Designing a minibinder for a polyhydroxyalkanoic acid system protein

The target is a polyhydroxyalkanoic acid system protein from Gammaproteobacteria.

Target sequence: MSSLCIKRQHTMAPDKLKSEVEALADKLVDKFGGSYQWEGDKIRYAYSGGVKASVACTPKDVQVDVELGMMMSMLKGKIKSEVEGYLDKHIT

Starting binder: GEEEELERIFAELEPEVEKLFEEHGAKNPAEMRRIFREFLRLAKKRGLGAKAAEEFFALLFLIWFLRN

The predicted pose of the binder on its target:
């Protein structure tokens, strides 16, 4: 089991951050499938192929966690770069 | 090793899968299943099992989705 954790500071209102994250999750479900659920300030996304991700939305930080299968650890760097790029562009 | 072989297979498949996402629009889960079936055909030629192929596909889509 391999996991990826990315954390960034933000200056957004917490409700705005949660709304934008939920909109992204809705779009992902609409295009790809899977499902998500909120647990307080954390959204958890699951897909039948084993991809699990969560986004914790606190007043100061956003934290993205992605679980990867053991054979997929070589993608860790690519996924990290894409998540970091997304956060840097969209979560300010 | 196996990690290096998987990286090579992934690098070979990524542009083909990206082309499939672009051509079919990645509009909904039904179209995504069509793209996945084509991807499975390509992945099987490179020796990937179905479970590994499904995880690769999901992660390739995530990468594409975050870029677009």
């Amino acid at each position: 089991m391999s996991s990826l954790c990315i954390k960034r500071q933000h200056t957004m209102a917490p409700d705005k951050l949660k709304s934008e994250v939920e909109a992204l999750a809705d779009k992902l479900v609409d295009k790809f499938g899977g499902s998500y659920q909120w647990e307080g300030d954390k959204i958890r996304y699951a897909y039948s192929g084993g991809v699990k991700a969560s986004v914790a939305c606190t007043p100061k930080d956003v934290q993205v966690d992605v679980e990867l299968g053991m054979m997929m650890s070589m993608l860790k760097g690519k996924i990290k770069s894409e998540v970091e790029g997304y956060l840097d562009k969209h979560i300010t | 090793g196996e990690e290096e072989e998987l990286e090579r297979i992934f690098a070979e498949l990524e542009p083909e899968v990206e082309k499939l996402f672009e051509e079919h629009g990645a509009k909904n889960p039904a179209e995504m299943r069509r793209i996945f079936r084509e991807f499975l055909r390509l992945a099987k030629k490179r020796g990937l099992g179905a479970k590994a192929a499904e995880e690769f596909f999901a992660l390739l889509f995530l990468i594409w989705f975050l870029r677009n």

Every structure here is a computed model, and every binding outcome is a prediction from such models, not a measurement.

Q: Binder helix 3 takes the swaps E55Y, F56M and F65R. E55 hydrogen-bonds to the target's G69 backbone, F56 touches target M72 and M74, and F65 lies against target L24, K27, L28 and K31. How does this mutant fare?

A: It scores far below the starting design, which remains the parent. The model cannot place it reliably, so contacts do not reveal which swap is responsible.

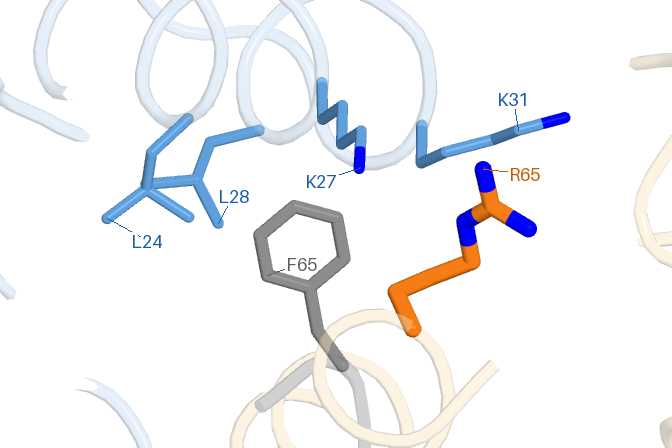
F65R beside target L24, K27, L28 and K31, with the old side chain gray, the new one orange and target residues blue. Throughout, dashed lines are the polar contacts of just the one model drawn; some don't hold up in repeat predictions, and the text doesn't count them.

Q: Binder I63, in helix 3, touches target K78, I79 and E82. What does I63A do?

A: Predicted affinity rises sharply, and this mutant becomes the parent. Alanine keeps K78 and E82 but leaves I79, while binder F10 shifts toward target M72 and M74. A smaller side chain may let the helices settle more comfortably.

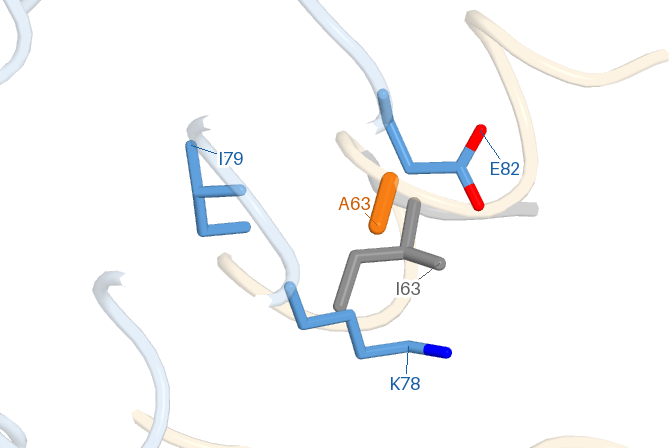
I63A with target K78, I79 and E82.

Q: Binder F10 (helix 1) touches target M72 and M74, P29 (helix 2) meets target F32 and G33, and A52 (helix 3) meets target M71. What follows from F10M, P29L and A52I?

A: The mutant comes out ahead in the prediction, and all three swaps carry forward. M10 adds target M71, L29 keeps F32, and I52 stays on M71. Flexible methionine may suit this methionine-rich patch, though no swap can be credited alone.

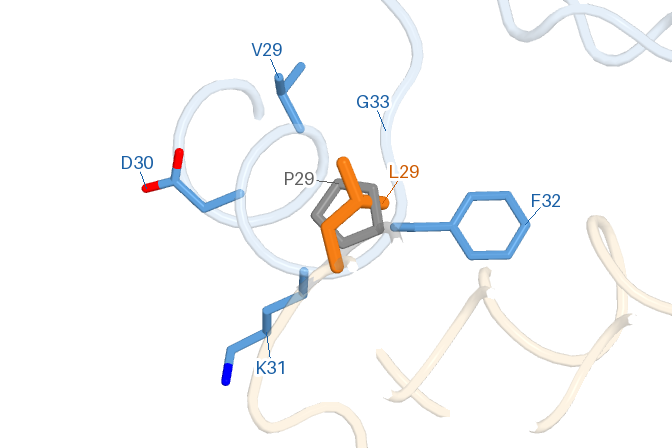
P29L beside target D30, K31, F32 and G33.

Q: In binder helix 3, F57 and F61 both rest on target F32, and F61 also reaches target L28. What about F57Y with F61L?

A: The predicted effect is strongly negative, and the parent stays. No dependable bound structure emerges. Adding a hydroxyl and removing a ring might disturb the nonpolar packing around F32.

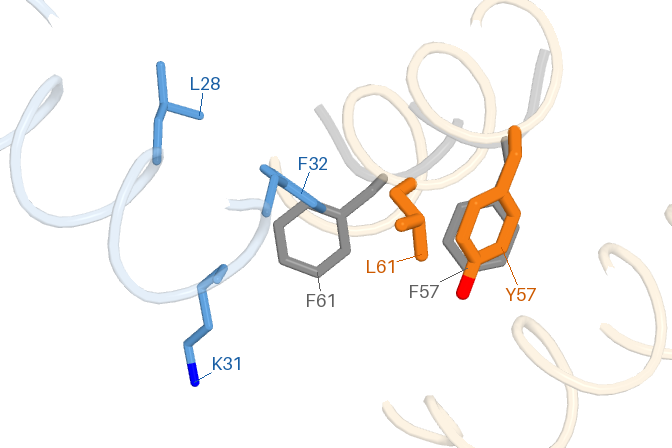
F61L and F57Y near target L28, K31 and F32.

Q: Binder E54, in helix 3, touches target Y47 and G49. Does reversing its charge with E54R matter?

A: The swap is predicted to be neutral and is not kept. Arginine retains G49 but loses Y47, suggesting that neither the negative charge nor that contact is essential.

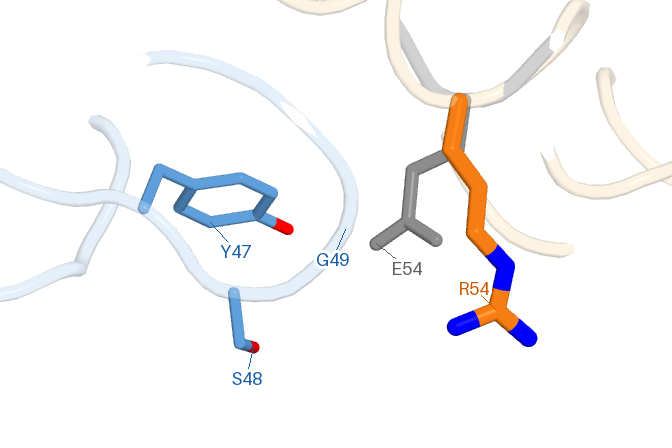
E54R with target Y47, S48 and G49.

Q: Binder E3 (helix 1) touches target M71. In the following binder loop, A26 hydrogen-bonds through its backbone to target K31, while K27 has no lasting partner. How do E3M, A26P and K27E fare?

A: Predicted affinity falls steeply, and the swaps are dropped. The binding geometry is uncertain. Proline restricts the backbone and could distort the loop, but it is not tested alone.

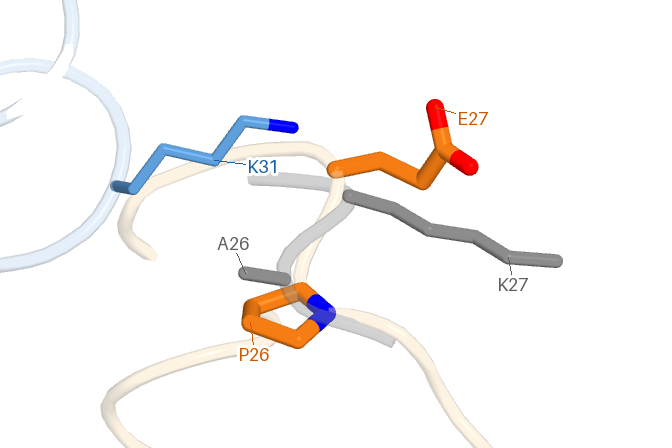
Binder swaps A26P and K27E near target K31.

Q: Binder F61 sits against target L28 and F32. What happens with F61M alone?

A: It scores below the parent and is set aside. Methionine keeps F32 but trades L28 for target Y47, and binder F57 loses touch with F32. The rigid ring probably organizes this patch better than a flexible chain.

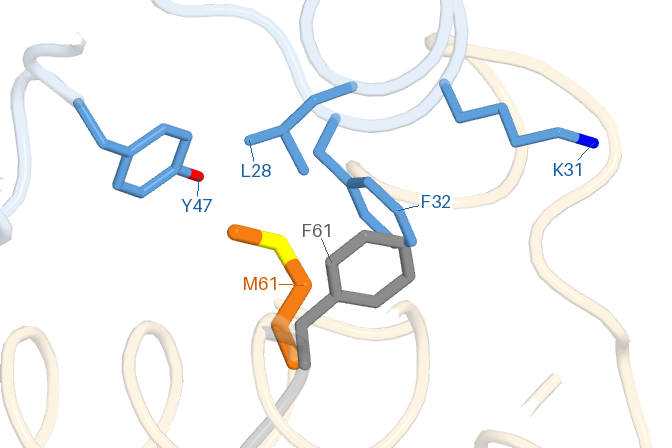
F61M among target L28, K31, F32 and Y47.

Q: What if F61M, at the contact with target L28 and F32, comes with A26L, at the binder loop position bonded to target K31?

A: This pair comes out behind in the prediction and is not kept. L26 leaves K31 for F32, and M61 again exchanges L28 for target Y47. The added leucine apparently cannot make up for the missing ring.

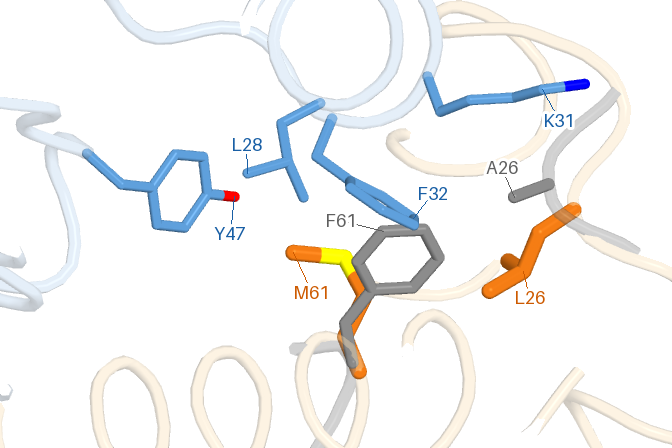
F61M and A26L with target L28, K31, F32 and Y47.

Q: Binder F56, in helix 3, now lies on target M72 and L75. What does F56V bring?

A: It is predicted to be strongly deleterious, so F56 stays. Valine reaches only M72, and binder E3, M10 and I52 all lose target M71. The short, branched side chain likely underfills the site, and valine also tends to suit helices less well.

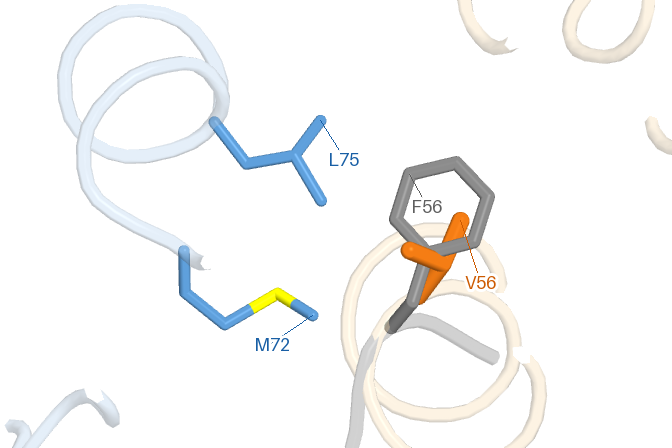
F56V beside target M72 and L75.

Q: E14 and E18, in binder helix 1, both form salt bridges with target K78. What is the effect of E14R with E18G?

A: The mutant scores far below the parent and is discarded, with no trustworthy placement on the target. Plausibly, arginine repels K78 while glycine removes the remaining bridge and loosens the helix.

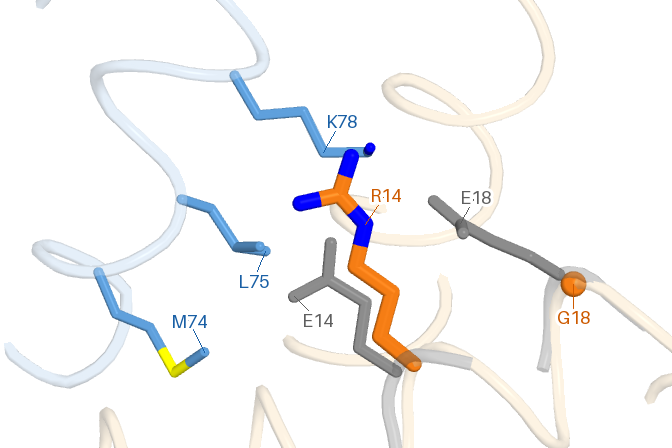
E14R and E18G, laid onto the parent's pose, near target M74, L75 and K78.

Q: Binder E54 touches target Y47 and G49, while its neighbor E55 bonds to the target's G69 backbone and touches M72. How do E54V and E55W fare?

A: Predicted affinity drops sharply, leaving the parent in place, and the model finds no convincing complex. Since position 54 tolerates arginine, suspicion leans toward the bulky tryptophan, although valine may also contribute.

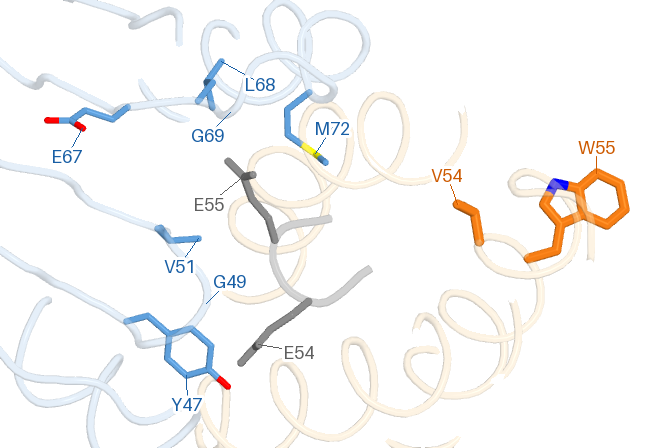
E55W and E54V, laid onto the parent's pose, near target Y47, G49, G69 and M72.

Q: In binder helix 2, M32 touches target F32, and F36 makes no consistent contact. What comes of M32T with F36E?

A: The pair is predicted to be beneficial and gives the new parent. T32 keeps F32 and hydrogen-bonds to the target's K31 backbone, while E36 only grazes target Y47. Binder L29 and R33 gain hydrogen bonds to the backbone of target D30 and F32, respectively. Satisfying backbone groups at the end of this target helix may explain the gain, though the swaps are not tested separately.

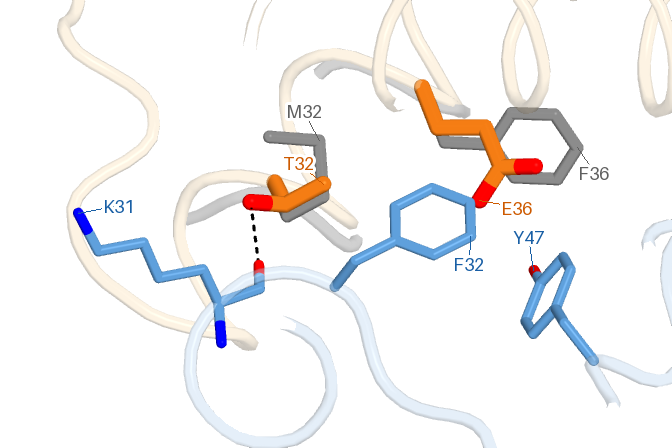
M32T and F36E with target K31, F32 and Y47.

Q: In binder helix 3, L59 nestles among target V51, L68, M72 and L75, L60 meets target L75 and K78, and F61 meets target L28, K31 and F32. What about L59I, L60R and F61M?

A: The mutant comes out far behind in the prediction and is dropped. I59 loses V51, R60 brings a positive charge near K78, and M61 again leaves L28. F61M is unfavorable alone in an earlier parent, and repulsion and poorer pocket fit probably add to its cost.

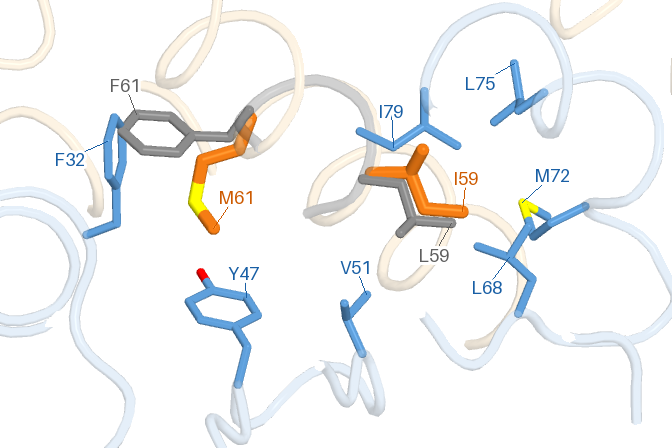
L59I and F61M with target F32, Y47, V51, L68, M72 and L75.

Q: Binder E7 (helix 1) touches target M74, E14 pairs with target K78, and the binder's loop residue K27 brushes target K31. What do E7P, E14I and K27E do?

A: The mutant scores about level with the parent, which stays. P7 and I14 make only glancing contact with M74, and I14 cannot bridge to K78, but E27 forms a salt bridge with K31. Gains and losses may cancel, with binder E18 still serving K78.

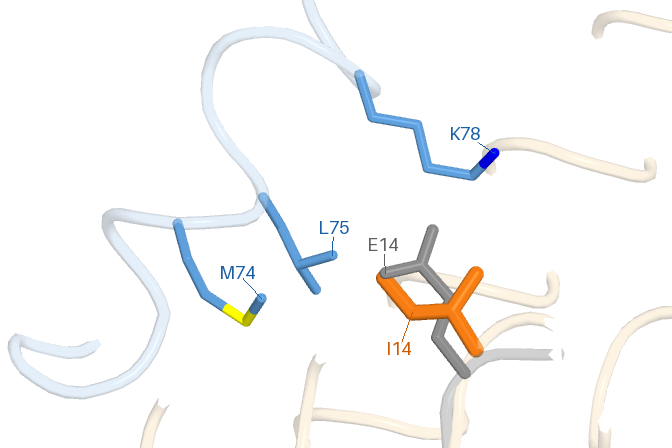
E14I near target M74, L75 and K78.

Q: Binder A11 (helix 1) skims target M74, F56 rests on target M72 and L75, and F57 on target F32. How do A11V, F56Y and F57L fare?

A: The predicted effect is strongly negative, and none is kept. Y56 holds the old partners and adds M74, but V11 and L57 lack stable contact. Losing the ring against F32 may matter, as may placing a hydroxyl in a greasy patch.

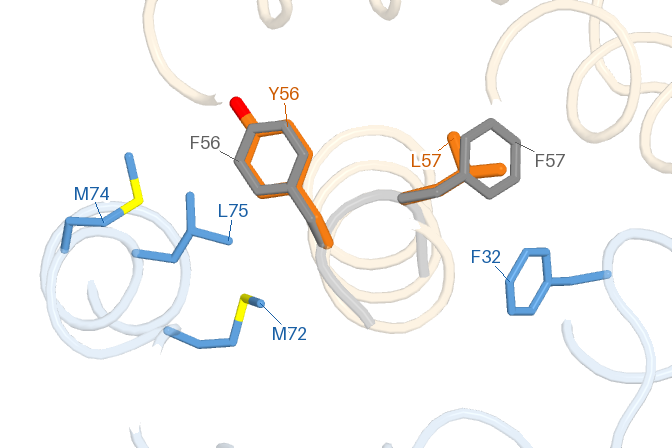
F56Y and F57L with target F32, M72, M74 and L75.

Q: Binder K19, in helix 1, has no regular partner on the target. What does K19R change?

A: Predicted affinity holds about steady, and the parent is retained. Arginine also stays clear of the target and preserves the charge, which likely explains the result.

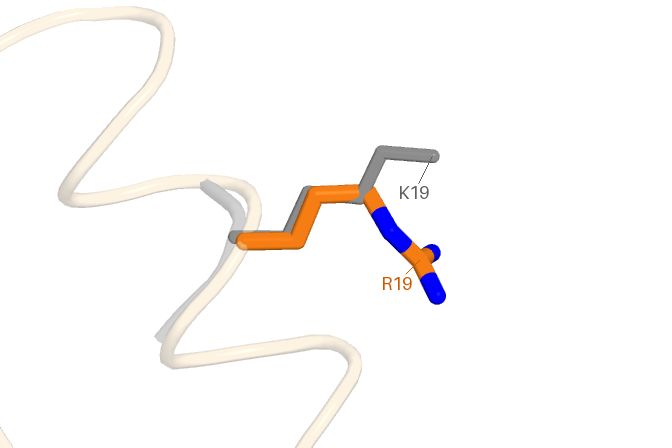
K19R, with no target residue near enough to draw.

Q: Binder K27 lightly touches target K31, E55 bonds to the target's G69 backbone, and F65 covers target L24, K27, L28 and K31. What follows from K27Q, E55N and F65S?

A: Predicted affinity falls, so the parent stands. Q27 still brushes K31, N55 bonds to the target's L68 backbone instead, and S65 makes only a backbone hydrogen bond to target K27. Losing the broad packing of F65 is a likely cost, though it is not isolated.

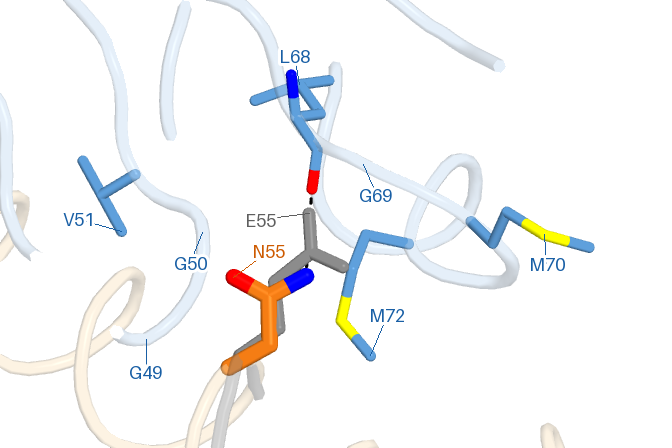
E55N beside target L68, G69 and M72.

Q: Binder L6 (helix 1) touches target M71, F56 meets target M72 and L75, and L59 reaches these plus target V51 and L68. What about L6Y, F56M and L59A?

A: The combination is predicted to be strongly deleterious and is discarded. Y6 adds target M74, but M56 keeps only M72, A59 keeps only L75, and binder E55 loses its bond to target G69. The swaps in helix 3 probably leave the hydrophobic site underfilled.

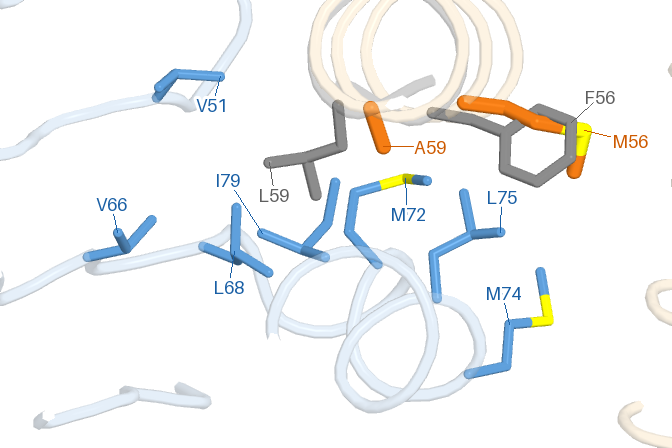
L59A and F56M among target V51, L68, M72 and L75.

The best design carries F10M, P29L, M32T, F36E, A52I and I63A. It comes out far ahead of the start in the prediction, with a confidently modeled interface.

Final binder: GEEEELERIMAELEPEVEKLFEEHGAKNLAETRRIEREFLRLAKKRGLGAKIAEEFFALLFLAWFLRN

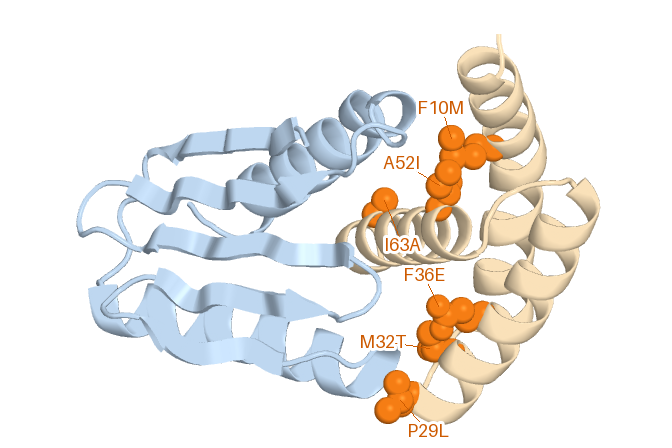
The final complex, with the target pale blue, the binder pale orange and side chains that differ from the start as orange spheres.

The predictions favor a binder whose helix 3 presents a large hydrophobic face. F56 and L59 fill the patch around target M72 and L75, F57 and F61 set aromatic rings against target F32, and F65 covers target L24 and L28. Single swaps support phenylalanine at 56 and 61, while the evidence for 57, 59 and 65 comes from combinations. Position 63, facing target K78, does much better with small alanine than with isoleucine.

Around that core, the favored design has an acidic partner for target K78 and hydrogen bonds to the target backbone from binder L29, T32, R33 and E55. Binder positions 19 and 54 tolerate arginine. The predictions argue against shrinking the large core side chains and, less directly, against positive charge beside target K78 or bulky aromatics at binder position 55.